A binder for this site on the bacterial ribonuclease P protein component had to cover exposed aromatic and aliphatic side chains while accommodating the amides, backbone groups and lysines around them. Every structure here was a computed model, and every outcome a prediction drawn from it.

Target sequence: MLKLHSEFQRVYQRGKNAHSTSIALFYLPLAGEKKVGYTASKKVGNAVVRNRCKRRLRALFDEFSPSVQDGWYVFVAKKGLFDNPFDTVRRDCKYVLKRTGAMAGVSDDKNLLS

Starting minibinder, 74 residues: SIFERIFEELADEDEYIGAVVTSALSKAEGFEELSEEEVERILRRAFKRLDVEVSDKMFEIIVKLVMKMMRENQ

Predicted structure:
Amino acid sequence: MLKLHSEFQRVYQRGKNAHSTSIALFYLPLAGEKKVGYTASKKVGNAVVRNRCKRRLRALFDEFSPSVQDGWYVFVAKKGLFDNPFDTVRRDCKYVLKRTGAMAGVSDDKNLLS
Amino acid sequence: SIFERIFEELADEDEYIGAVVTSALSKAEGFEELSEEEVERILRRAFKRLDVEVSDKMFEIIVKLVMKMMRENQ
Repeated sequence: MLKLHSEFQRVYQRGKNAHSTSIALFYLPLAGEKKVGYTASKKVGNAVVRNRCKRRLRALFDEFSPSVQDGWYVFVAKKGLFDNPFDTVRRDCKYVLKRTGAMAGVSDDKNLLS
Repeated sequence: SIFERIFEELADEDEYIGAVVTSALSKAEGFEELSEEEVERILRRAFKRLDVEVSDKMFEIIVKLVMKMMRENQ
């Protein structure tokens, strides 16, 4: 888990980023480490709603964690995380993982279909 | 660093805004010498790309904050 403000800053400043309506991701490739932090946009809602969205992000990343590269991850819950159907949220999560390179050589490849 | 201080000022408003602004500015070439107009262009591009919606007034406040902190940092 990312714990320190300086760790989050390192990811924001040096990492790649991508977004969808549900999720934004900042990803810093680092060999030998897999650390993750969760935050939420203020536009998502009050503290209760934001904490629930963070819990959903945690569950989503646990699902994809075996399939992603080492590094530091900061997931940001956006309004769509709360509003969208879960299948859309899961698709958005996979999209941002691929777009930032955390899921290199993956899922949208024709090999996935074989 | 100046980017950590910029983040701290913006995170009270919204951590995502802080993340987007610091990410964009930390990657800008010659950050310390950017004009206000150049900062505006960088942030408008970043906000559009990462879907940050703020009022025109809030955007102006953010740009002025960045310029103030650049001047204080020397």

Each variant was compared with its parent, the best design up to that point, and its mutations were kept only if it came out ahead.

The first variant changed G to E at position 18, in the binder's second helix, where glycine had no stable contact. It came out behind in the prediction. The glutamate hydrogen-bonded to target Q9, but the first helix lost some packing against target Q9 and Y12, suggesting that the added side chain displaced it.

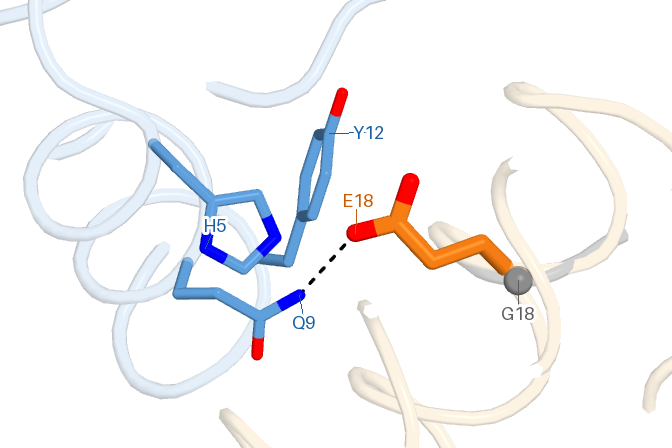
G to E at position 18, with the old side chain gray, the new one orange, and target H5, Q9 and Y12 blue. Dashes in these pictures mark polar contacts in a single prediction; the text follows the consensus of the predictions, so the two can differ.

Next came E to A at position 15, V to A at 20 and D to N at 51. The originals had, respectively, hydrogen-bonded to target T39, grazed target F26 and formed a salt bridge with target K78. The predicted loss was large, and no reliable complex emerged. Removing both acids beside a lysine-rich surface may have contributed.

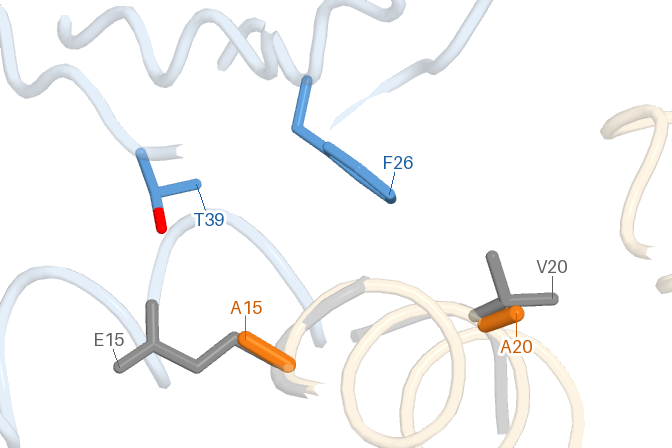
E to A at position 15 and V to A at 20, overlaid on the parent's pose near target F26 and T39.

Another variant combined F to Y at position 7, D to S at 14 and E to I at 53. Binder F7 had rested against target Q9 and Y12, while the two loop acids had hydrogen-bonded along target S41, K42 and K43. Predicted affinity decreased sharply. The binder's placement became uncertain, and no single mutation could be blamed.

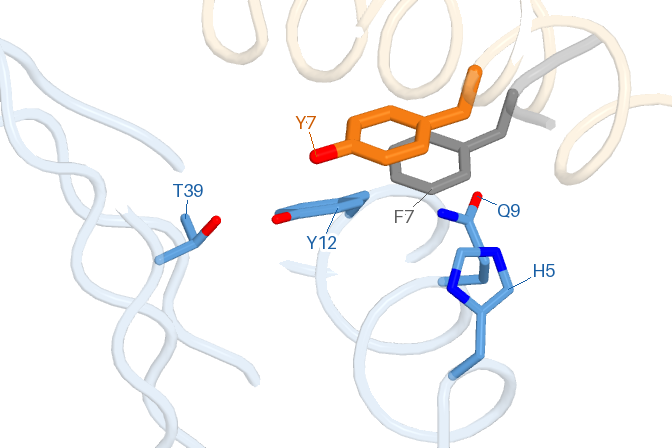
F to Y at position 7, near target H5, Q9, Y12 and T39.

L to K at position 50 replaced a third-helix leucine lying against target N17 and H19. This variant fell far behind in the prediction, without a dependable binding mode. A charge was probably poorly tolerated in that packed position.

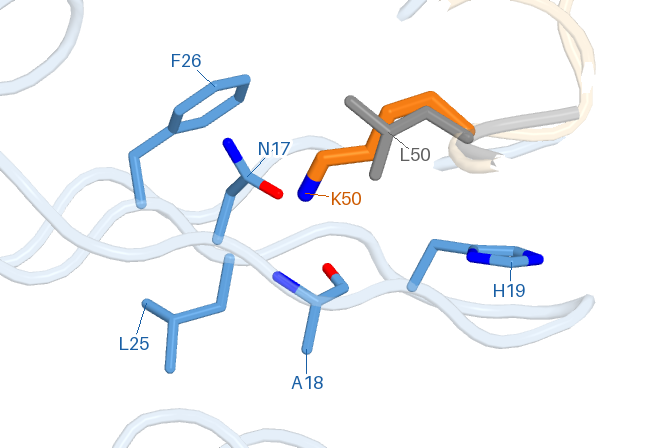
L to K at position 50, overlaid on the parent's pose near target N17 and H19.

L to Y at position 50 was paired with E to Y at 4, where the first helix met target Q9. The result was a predicted loss. Binder Y4 reached target H5, and binder Y50 hydrogen-bonded to target N17, but binder R49 lost its bond to that residue and binder Y16 left target F26. The rings may have gained contacts at their neighbors' expense.

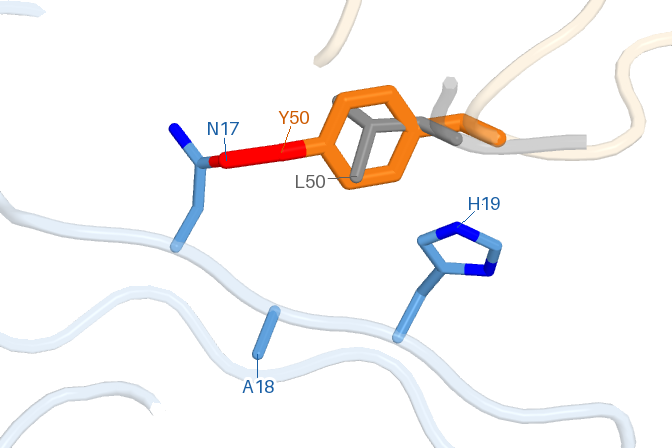
L to Y at position 50, beside target N17, A18 and H19.

L to M at position 50 came with E to R at 8 and E to I at 13, replacing first-helix glutamates that had offered only a light touch, from position 13, on target K42. Predicted affinity increased, and all three mutations were kept. Methionine preserved the leucine's packing, the other two added no firm contact, and binder Y16 reached target K78. A flexible nonpolar side chain may have suited position 50, though its effect was not isolated.

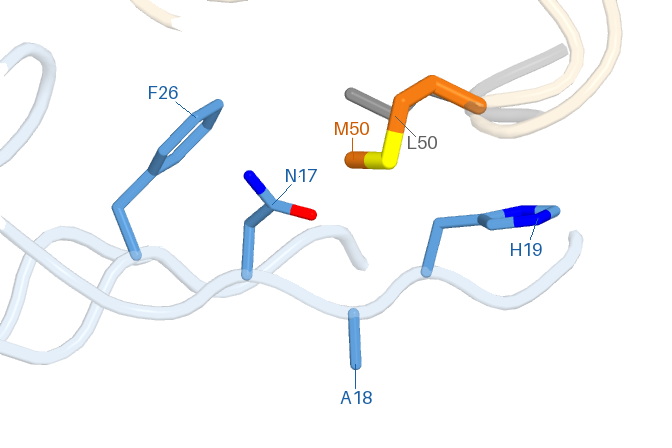
L to M at position 50, near target N17, H19 and F26.

Y to W at position 16 enlarged a second-helix ring that lay across target A24, F26, V76 and K78. The variant came out behind in the prediction. Tryptophan kept the nonpolar partners but exchanged target K78 for S41, so its shape perhaps fitted less well.

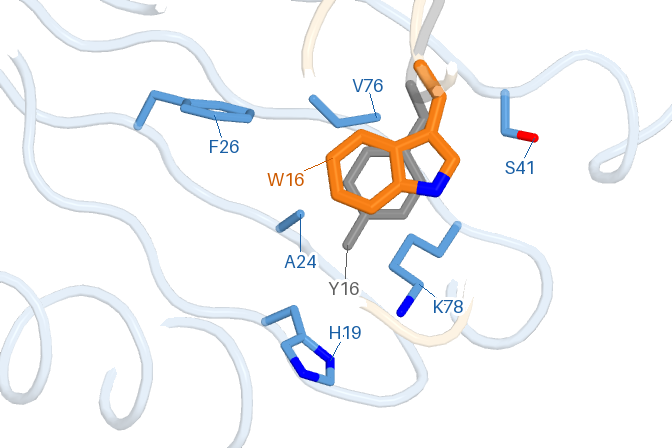
Y to W at position 16, among target A24, F26, S41, V76 and K78.

The same tyrosine was replaced in Y to I at position 16, alongside A to L at 11, where alanine had brushed target K42. Predicted affinity decreased. Leucine reached target H5, but isoleucine missed target A24 and F26, and the second helix lost hydrogen bonds to the target backbone. A short branched chain probably could not span the patch as tyrosine had.

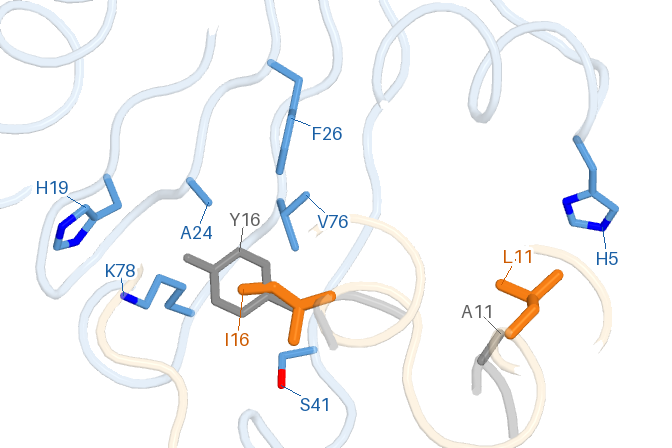
Y to I at position 16 and A to L at 11, with target H5, A24, F26 and V76.

V to F at position 20, at the edge of target F26, accompanied R to M at 49 and E to H at 53, whose backbones had bonded to target H19 and K43, respectively. A predicted loss followed. Phenylalanine settled against target H19, but both backbone bonds disappeared and binder Y16 slipped off target F26, which may have outweighed the new packing.

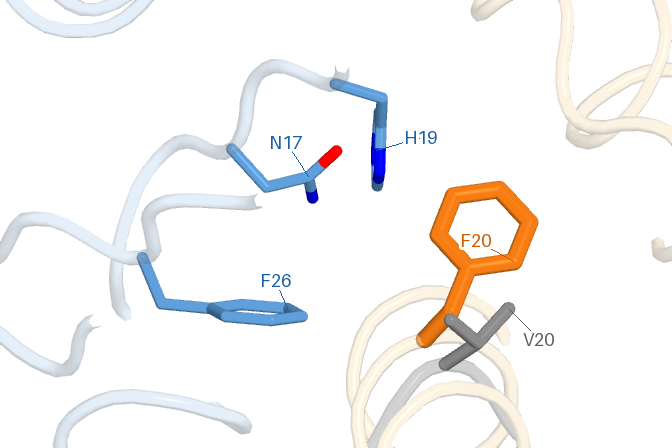
V to F at position 20, near target N17, H19 and F26.

V to F at position 20 was also tried with K to L at 27, whose lysine had hydrogen-bonded to the backbone of target G15. Here the predicted loss was large. Leucine found no lasting partner, and binder S26 lost its bond to the backbone of target Q13, apparently loosening that end of the helix. Binder Y16 again left target F26, hinting at crowding by the phenylalanine.

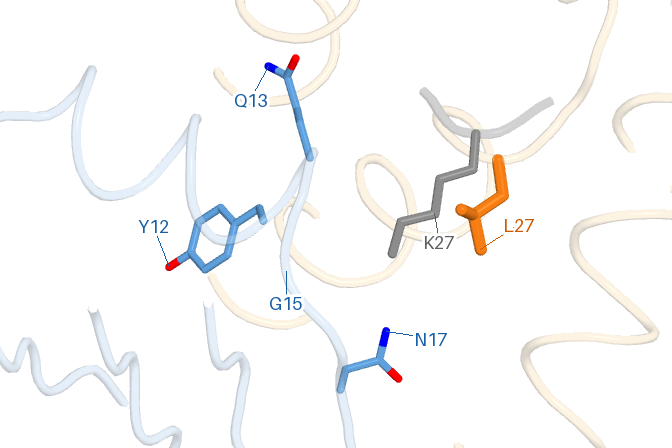
K to L at position 27, near target Y12, Q13, G15 and N17.

E to D at position 4 shortened a side chain touching target Q9, while A to V at 19 enlarged one nestled against target Y12 and F26. The pair came out far behind in the prediction and could not be placed reliably. Valine may have been too bulky between the aromatics, although the aspartate could also have mattered.

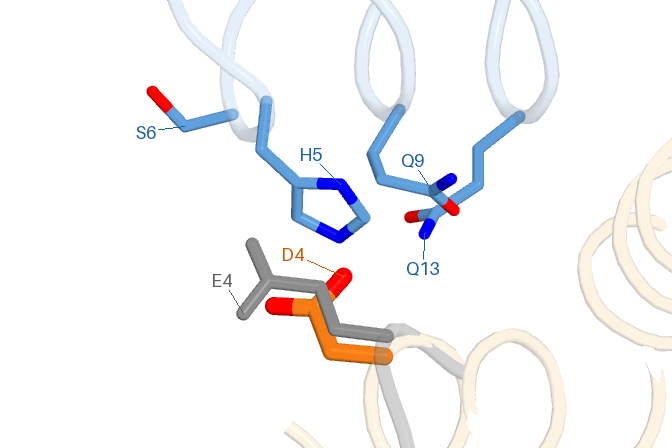
E to D at position 4, near target H5, S6, Q9 and Q13.

F to I at position 7, D to R at 14 and A to R at 19 together altered the packing against target Q9, Y12 and F26 and the hydrogen bonding to target S41 and K42. Predicted affinity decreased steeply, with no convincing arrangement of the complex. Plausibly, one arginine was repelled by target lysines and the other lacked room.

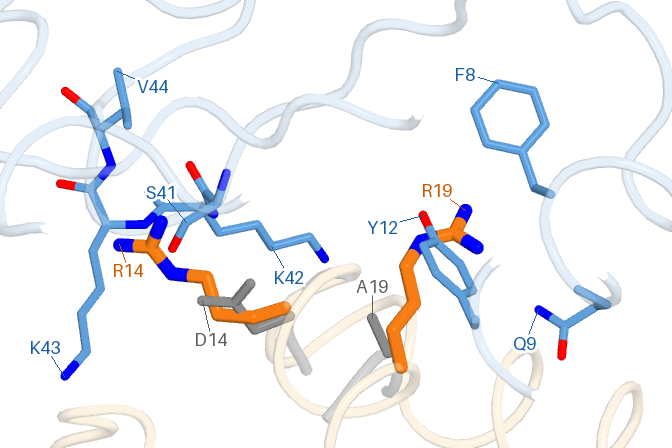
A to R at position 19 and D to R at 14, overlaid on the parent's pose near target Y12, S41 and K42.

D to Q at position 14 and Y to L at 16 changed the aspartate holding target S41 and K42 and the ring covering the nonpolar patch. This brought a predicted loss. Glutamine leaned on target K43 without the old hydrogen bonds, and leucine retained only target V76 and K78. Both anchors seemed to have been compromised.

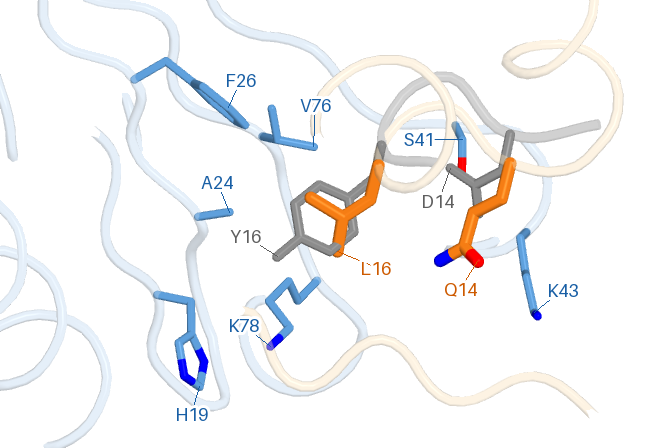
Y to L at position 16 and D to Q at 14, with target F26, S41, K43, V76 and K78.

F to G at position 7 removed the ring that had rested on target Q9 and Y12. The variant came out ahead in the prediction and became the parent. Glycine itself made little contact, but the backbone of binder E4 bonded to target H5, and binder T22 bonded to target Q9 and met target Y12. Losing the bulk probably let both helices settle closer.

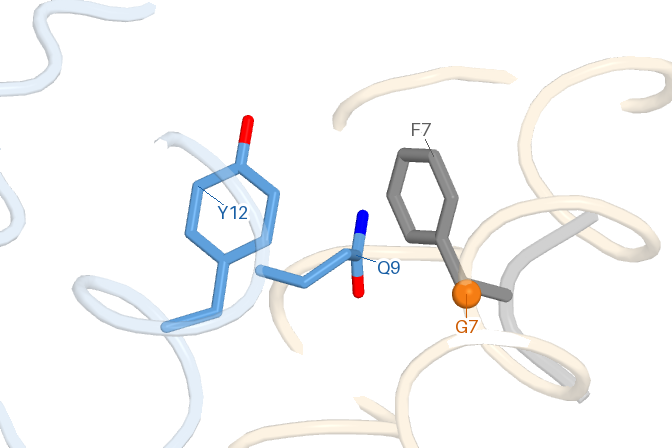
F to G at position 7, beside target Q9 and Y12.

D to Q at position 14 returned with T to M at 22 and D to L at 51. Threonine had engaged target Q9, Y12 and Q13, whereas binder D51 by then only skimmed target H19 and K78. A large predicted loss resulted, leaving the binding geometry unresolved. Forfeiting hydrogen bonds at positions 14 and 22 was a possible cause.

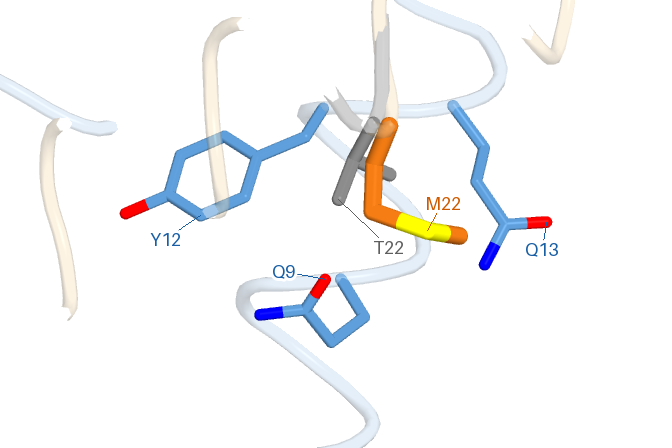
T to M at position 22, overlaid on the parent's pose near target Q9, Y12 and Q13.

I to Y at position 13, E to Q at 15 and A to E at 19 changed light contacts with target K42, T39 and A40 and the close fit against target Y12 and F26. The prediction put this variant far behind and gave no trustworthy pose. Forcing a carboxylate against the aromatics may have been costly, but it was not tested alone.

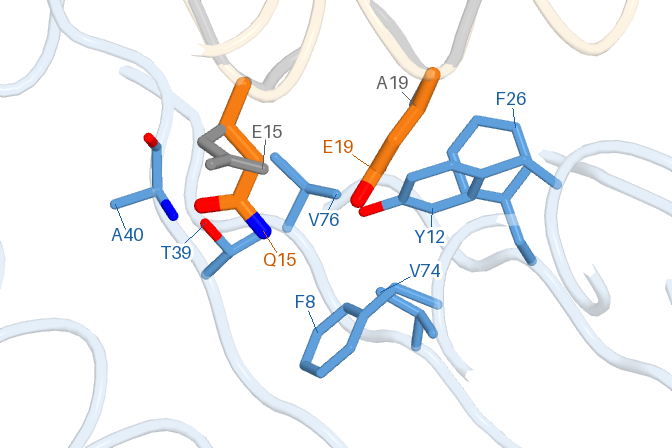
A to E at position 19 and E to Q at 15, overlaid on the parent's pose near target Y12, F26, T39 and A40.

E to N at position 4 and E to P at 15 replaced one glutamate contacting target H5 and Q9 and another grazing target T39 and A40. The outcome was a predicted gain, and both were kept. Asparagine added a hydrogen bond to target Q13, while proline fitted against target T39, A40 and K42 and may have stiffened the start of the second helix. Either could have been responsible.

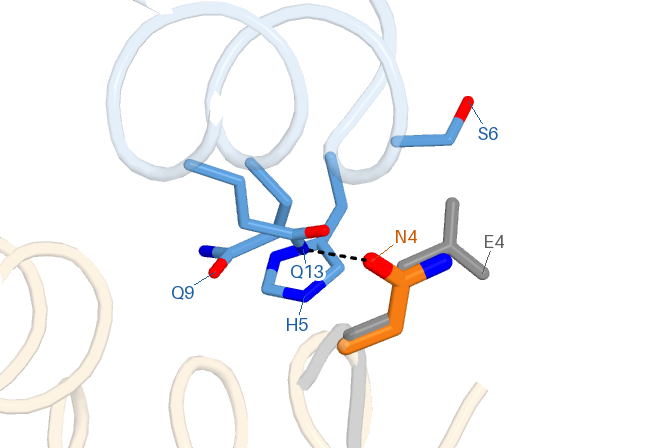
E to N at position 4, near target H5, S6, Q9 and Q13.

That variant was the best overall, far ahead of the starting design in the prediction, and carried N4, G7, R8, I13, P15 and M50.

Final sequence: SIFNRIGRELADIDPYIGAVVTSALSKAEGFEELSEEEVERILRRAFKRMDVEVSDKMFEIIVKLVMKMMRENQ

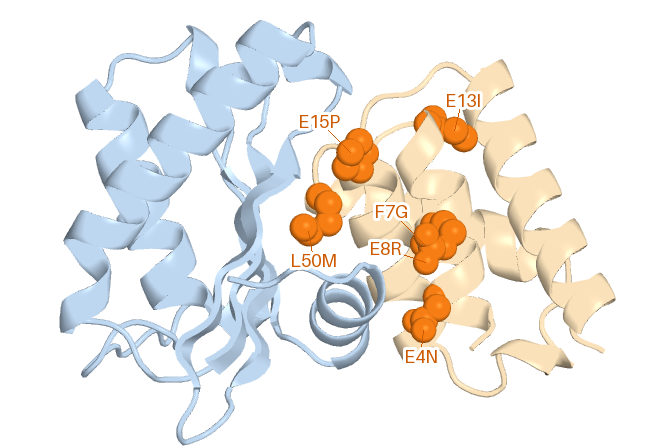
The final complex, with the target pale blue, the binder pale orange and side chains that differ from the start as orange spheres.

The predictions favored an interface built on the binder's second helix, with tyrosine at 16 spanning target A24, F26, V76 and K78, and a small alanine at 19 against target Y12 and F26. Around that core they favored polar residues: aspartate at 14 for target S41 and K42, and binder T22, S23, S26 and K27 for the target's amides and exposed backbone. Glycine was preferred to phenylalanine at 7, while asparagine at 4, proline at 15 and methionine at 50 were supported only in combinations. The clearest things to avoid were lysine at 50, glutamate at 18 and tryptophan at 16. Every variant that replaced binder D14 or enlarged position 19 or 20 also fell behind in the prediction, though always alongside other mutations.